Q: The target is the bacterial ribonuclease VapC: MIAIDTNVLLRYLLRDDEGQAERARRVIEGGERVLITDVVLAETVWTLAGRRYRATRADLIDLIHNLLQDANLRFEDDEVVWSALQAYRRTEADFADALIACKAEKLAAAGDELSTVYTFDDVALQLPGTAKP

The starting nanobody is: EVQLVESGGGLVQPGGSLRLSCAASGYSISPYDMGWYRQAPGKGREFVAAINVISITTYADSVKGRFTISRDNSKNTVYLQMNSLRAEDTAVYYCAAAKYGSSTYDYWGQGTQVTVSS

This is the structural model for those sequences.
């Protein structure tokens, strides 16, 4: 199993630099399973949503869904990513905030008593398990 | 297994407009970069427009400002709005798909004829 960083994933998805896109493709399709960590996934999504790429929420929902269905890609916890995607669909929160909330809930359910994610962000309060301090 | 079917071609006068549609079946287009290509009689196939998985668009210089590519993943369809048509736009227009990360377009439609003539 190999892992990739955000820039490798972006070149693969966008093919916006032909040389780097070809090298990214050779690595990702080289026969090994490819790990996308939560940090890489969150950074990829916010980079695409940012001023440079201006991806819409609908496009990002479809993209994350397609990445979860890709048999060659592996995540830290597929269930956490799936839950974060559903929270992202149902709220106006950023994907990173949804991922934070769902990951915290999963760790608490694994025998930890931590049950609340505190945030100052009014939009993030739409996410399950969040509260203002 | 993506099957692509173009429609909306026809005869139009110079300066007119047409909207081409490319309907996909079999599988969702959402993981695919989509493109339009055209081929005039006696010429090779030339790039017209592309739209990637996050709706970033690219156009050939000859069509910039006149043509607009768009996608609607919920309808599994890609569109090409063609305005200010010219005689040199006369061609068979093909829809094409490449899964993200692919170096080639693996799926092609049958094409739809666009004729710009007075």

A: All structures and binding outcomes discussed here are computed predictions, not experimental measurements.

Q: The first step is I56Q in CDR2, where the isoleucine rests against target Y53. What happens?

A: It ranks about the same, so the starting design remains the incumbent. Q56 only grazes target L14, R52 and Y53, which suggests that the isoleucine's packing contributes little.

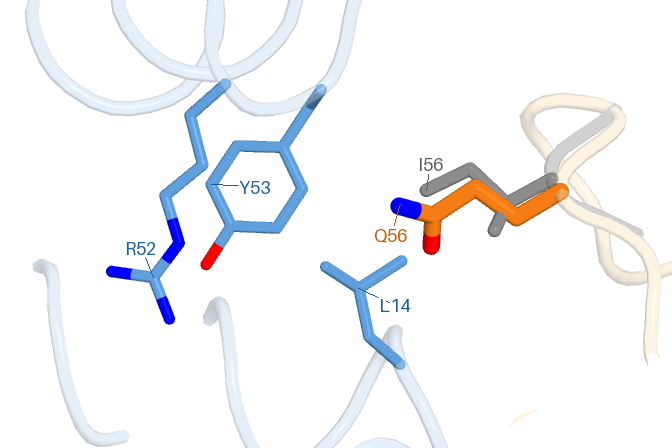
I56Q beside target L14, R52 and Y53, with the old side chain gray, the new one orange and target residues blue. Each close-up shows one of several predicted models, with close polar atoms joined by dashes; only those that persist from model to model count as bonds in the text.

Q: What about I56M+T58E? Again I56 touches target Y53, while T58, also in CDR2, has no steady partner.

A: The pair ranks higher and becomes the incumbent. M56 lies against both target L14 and Y53, and E58 makes no lasting contact. Flexible methionine may cover this hydrophobic patch better, though neither change can be credited separately.

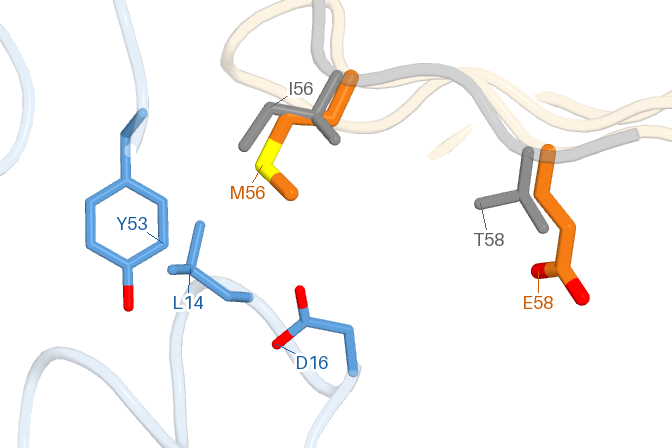
I56M+T58E with target L14, D16 and Y53.

Q: Next is D33Y+S102Q. D33 in CDR1 forms a salt bridge with target R15, and S102 in CDR3 has a backbone hydrogen bond to that arginine.

A: This is a predicted loss, so neither is kept. Q102 preserves the backbone bond, but Y33 merely leans on R15. Hydrogen bonds from binder S30, S55 and Y100 to target N66, D59 and D70, respectively, also disappear. Trading a charge pair for a bulky ring may shift the binder, but Q102 could contribute too.

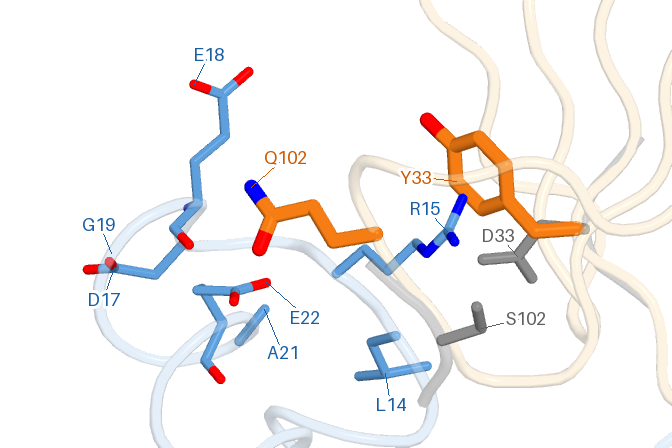
D33Y+S102Q near target L14, R15 and E18, with the old binder laid onto the new pose.

Q: Y100 in CDR3 sits against target Y12 and L13 and hydrogen-bonds to D70. How does Y100F fare?

A: It ranks far lower, and the prediction cannot place the binder reliably. Phenylalanine lacks only the hydroxyl, so the bond to target D70 probably matters.

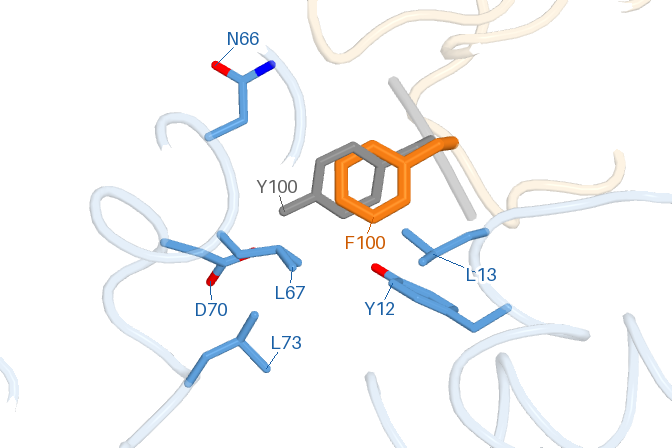
Y100F with target Y12, L13 and D70.

Q: And M56E, replacing the methionine that touches target L14 and Y53?

A: It is predicted to bind much more weakly, so M56 stays. E56 hardly reaches either residue. Since neutral glutamine is tolerated here, the likely problem is a negative charge beside a hydrophobic patch.

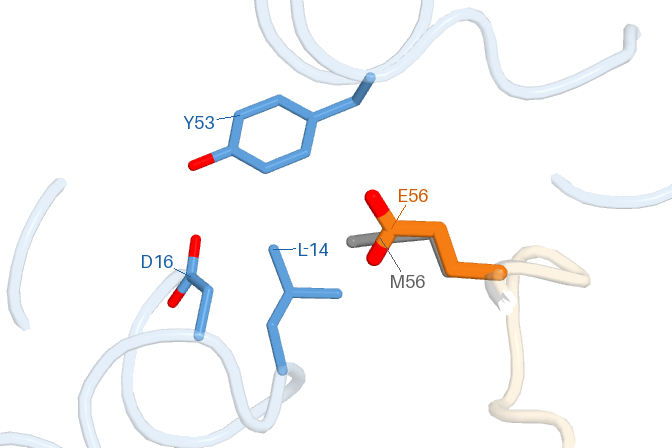
M56E with target L14, D16 and Y53.

Q: I54 in CDR2 nestles among target L14, L48 and A55. What does I54W do?

A: It comes out far behind in the prediction, with no dependable binding arrangement. Tryptophan is hydrophobic, but its rigid rings may be too large for this space.

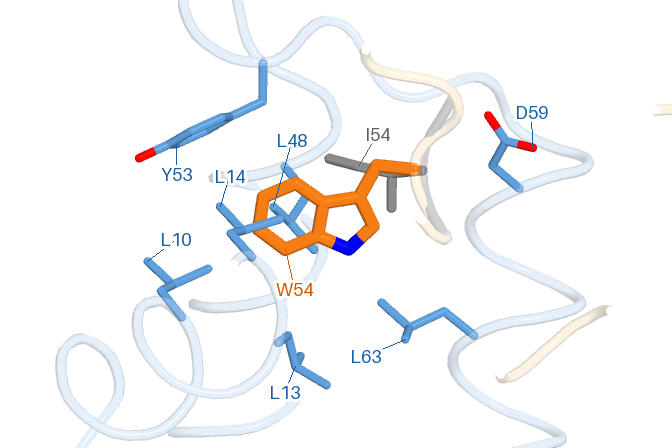
I54W laid onto the earlier design's pose, near target L14, L48 and Y53.

Q: D33K+I54Y alters that same isoleucine, along with the aspartate paired with target R15. What is the result?

A: A large predicted loss, and the binder's placement is uncertain. Lysine could repel R15, and tyrosine could crowd the hydrophobic site, but this step cannot separate the two.

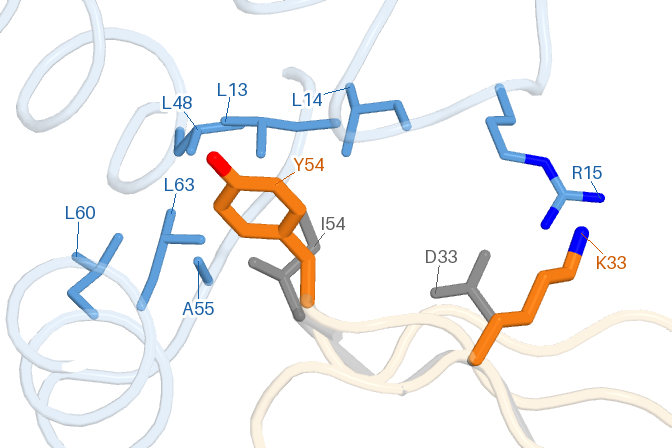
D33K+I54Y laid onto the earlier design's pose, near target L14, R15 and L48.

Q: How about Y100W, at the tyrosine that contacts target Y12, L13 and D70?

A: It ranks far worse. W100 touches target Y12, L13, L63, N66 and L67, yet makes no bond to D70. Binder S30 also loses its backbone bond to target N66, and binder I54 leaves target L48. The broader ring apparently cannot make up for the missing bond and disturbed fit.

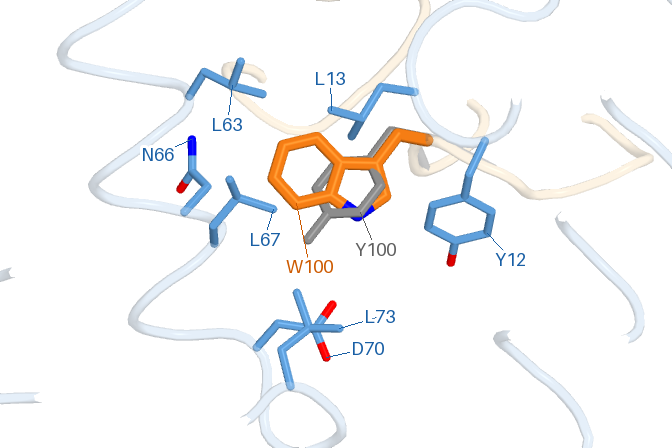
Y100W with target Y12, L13, L63, N66, L67 and D70.

Q: S55 in CDR2 hydrogen-bonds to target D59. What follows from S55I?

A: Predicted binding is much weaker, and no trustworthy arrangement emerges. Isoleucine's side chain cannot donate that bond and would probably leave a greasy group against the carboxylate.

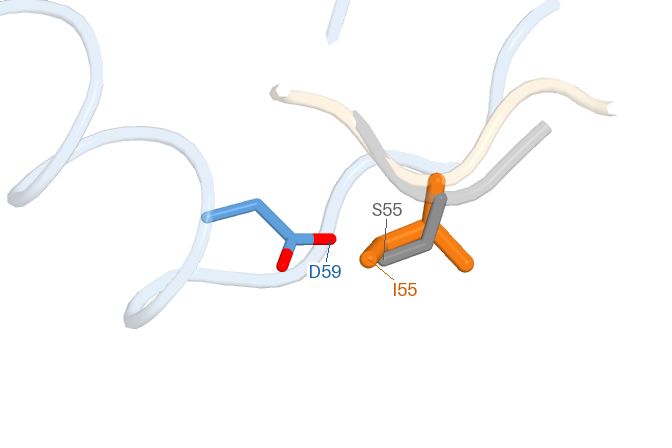
S55I with target D59.

Q: The binder's V53, in CDR2, lightly brushes target L13, D59 and L63. Does V53I matter?

A: It ranks better and joins M56 and E58 in the incumbent. I53 settles against target L13, so the extra carbon plausibly fills a small hydrophobic gap.

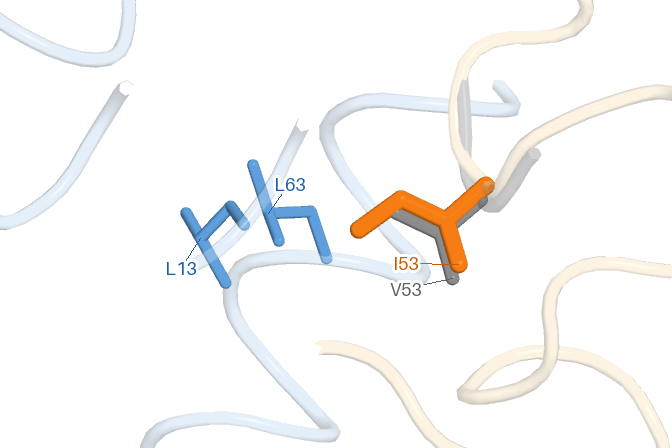
V53I with target L13 and L63.

Q: G101 in CDR3 shares a backbone-to-backbone hydrogen bond with target Y12. What about G101N?

A: The design ranks much lower. N101 touches Y12 and bonds to its backbone, but the link between the two backbones is gone. Glycine may allow a close approach or loop shape that asparagine hinders.

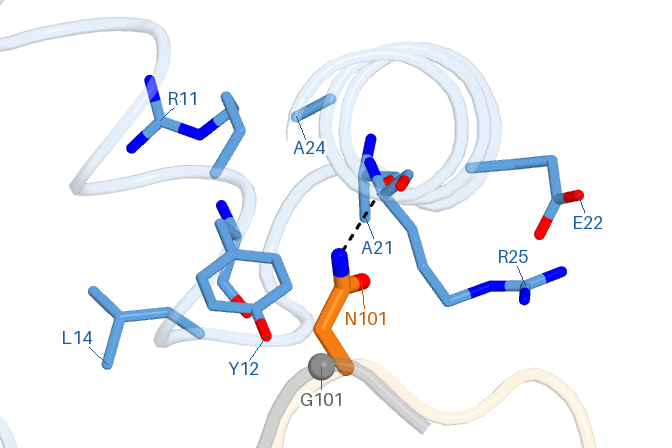
G101N with target R11, Y12 and L14.

Q: Next comes I54V+A98D. Binder I54 now contacts target L14, L48, Y53, A55 and D59, while A98 in CDR3 just skims target R15.

A: The pair falls far behind in the prediction, without a reliable placement. Valine may underfill the site, or aspartate may disturb CDR3; either could be responsible.

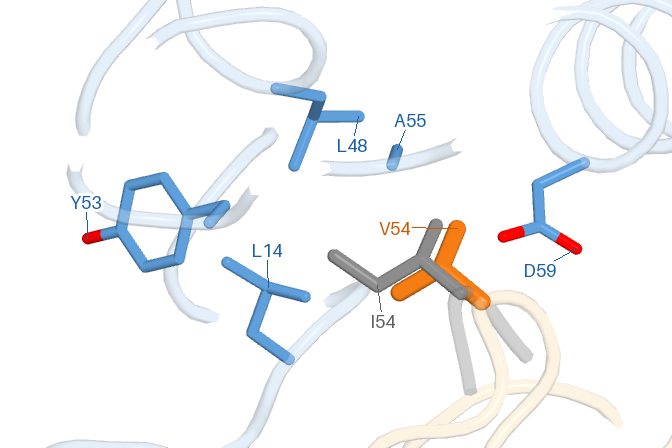
I54V with target L14, L48, Y53, A55 and D59.

Q: S103 in CDR3 has only glancing contact with target R15 and R25. How does S103P do?

A: It brings a predicted gain and is carried forward. P103 touches the same residues just as lightly, so contacts do not explain the result. Proline might stiffen the loop in a useful shape.

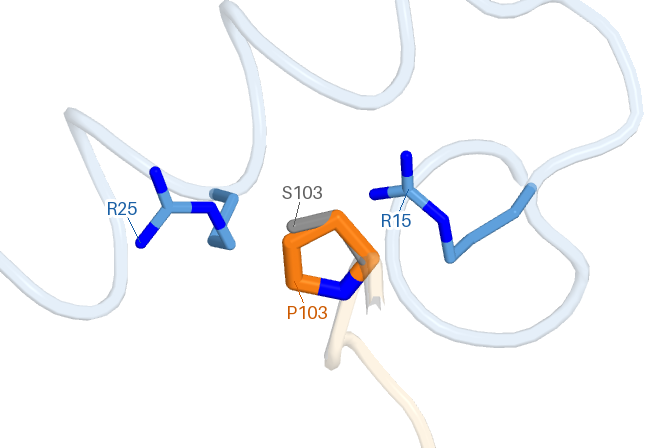
S103P with target R15 and R25.

Q: What does Y100F do in this incumbent, where the tyrosine still meets target Y12 and L13 and bonds to D70?

A: Once again it ranks far worse. This time F100 has a defined position against target Y12, L13 and L63. The ring's packing survives, strengthening the inference that the bond to D70 is important.

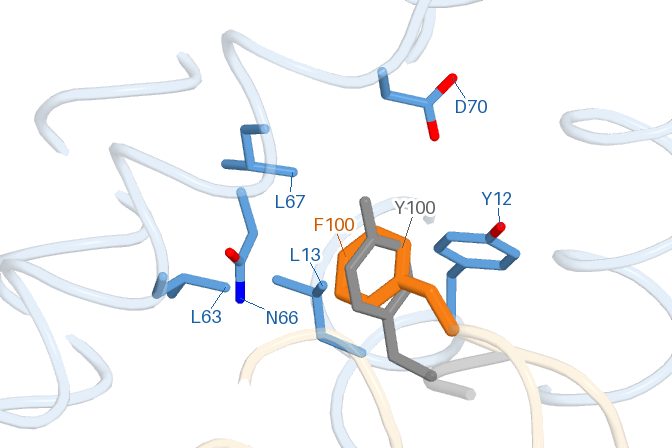
Y100F with target Y12, L13, L63 and D70.

Q: P31 in CDR1 rests on target N66. And P31T?

A: The predicted loss is large, with no settled placement, so P31 stays. Proline may both supply a contact surface and hold neighboring S30 in position for bonding.

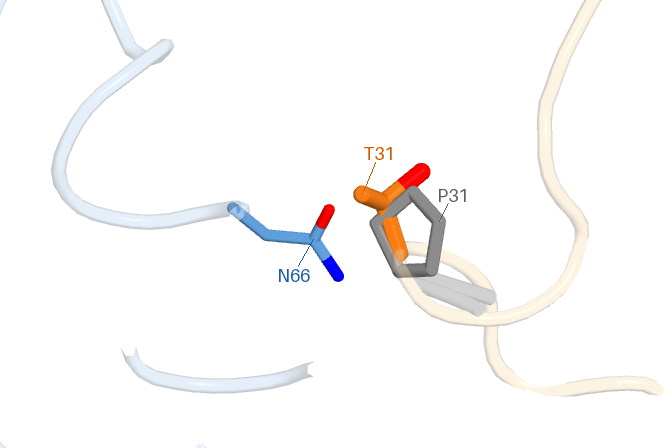
P31T with target N66.

Q: Which design is best overall?

A: The incumbent carrying V53I+I56M+T58E+S103P. It is predicted to bind far more tightly than the start, with a confidently modelled interface: EVQLVESGGGLVQPGGSLRLSCAASGYSISPYDMGWYRQAPGKGREFVAAINIISMTEYADSVKGRFTISRDNSKNTVYLQMNSLRAEDTAVYYCAAAKYGSPTYDYWGQGTQVTVSS

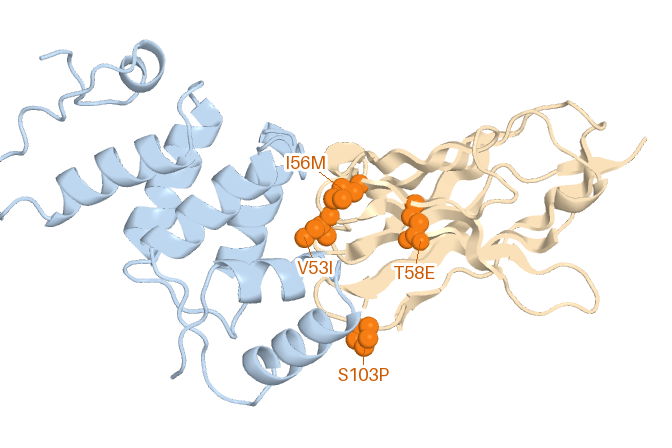
The final complex, with the target pale blue, the binder pale orange and side chains that differ from the start as orange spheres.

Q: What does this target want from a binder?

A: The predictions favor closely fitted hydrophobic side chains in CDR2: I53 against target L13, I54 among target L14, L48, Y53 and A55, and M56 on target Y53. Around them, they favor hydrogen bonds from binder Y100 to target D70, S55 to target D59, and the G101 backbone to target Y12 and R15. Binder S30 and N73 bond to target N66 and D62, though neither is varied.

Proline is favored at binder positions 31 and 103. Keeping D33 looks prudent, although it is never changed alone and its salt bridge is not among the final design's main contacts.

In the binder, the predictions argue against a bulky ring at 54, a negative charge at 56, losing the hydroxyl at 55 or 100, and replacing glycine with asparagine at 101.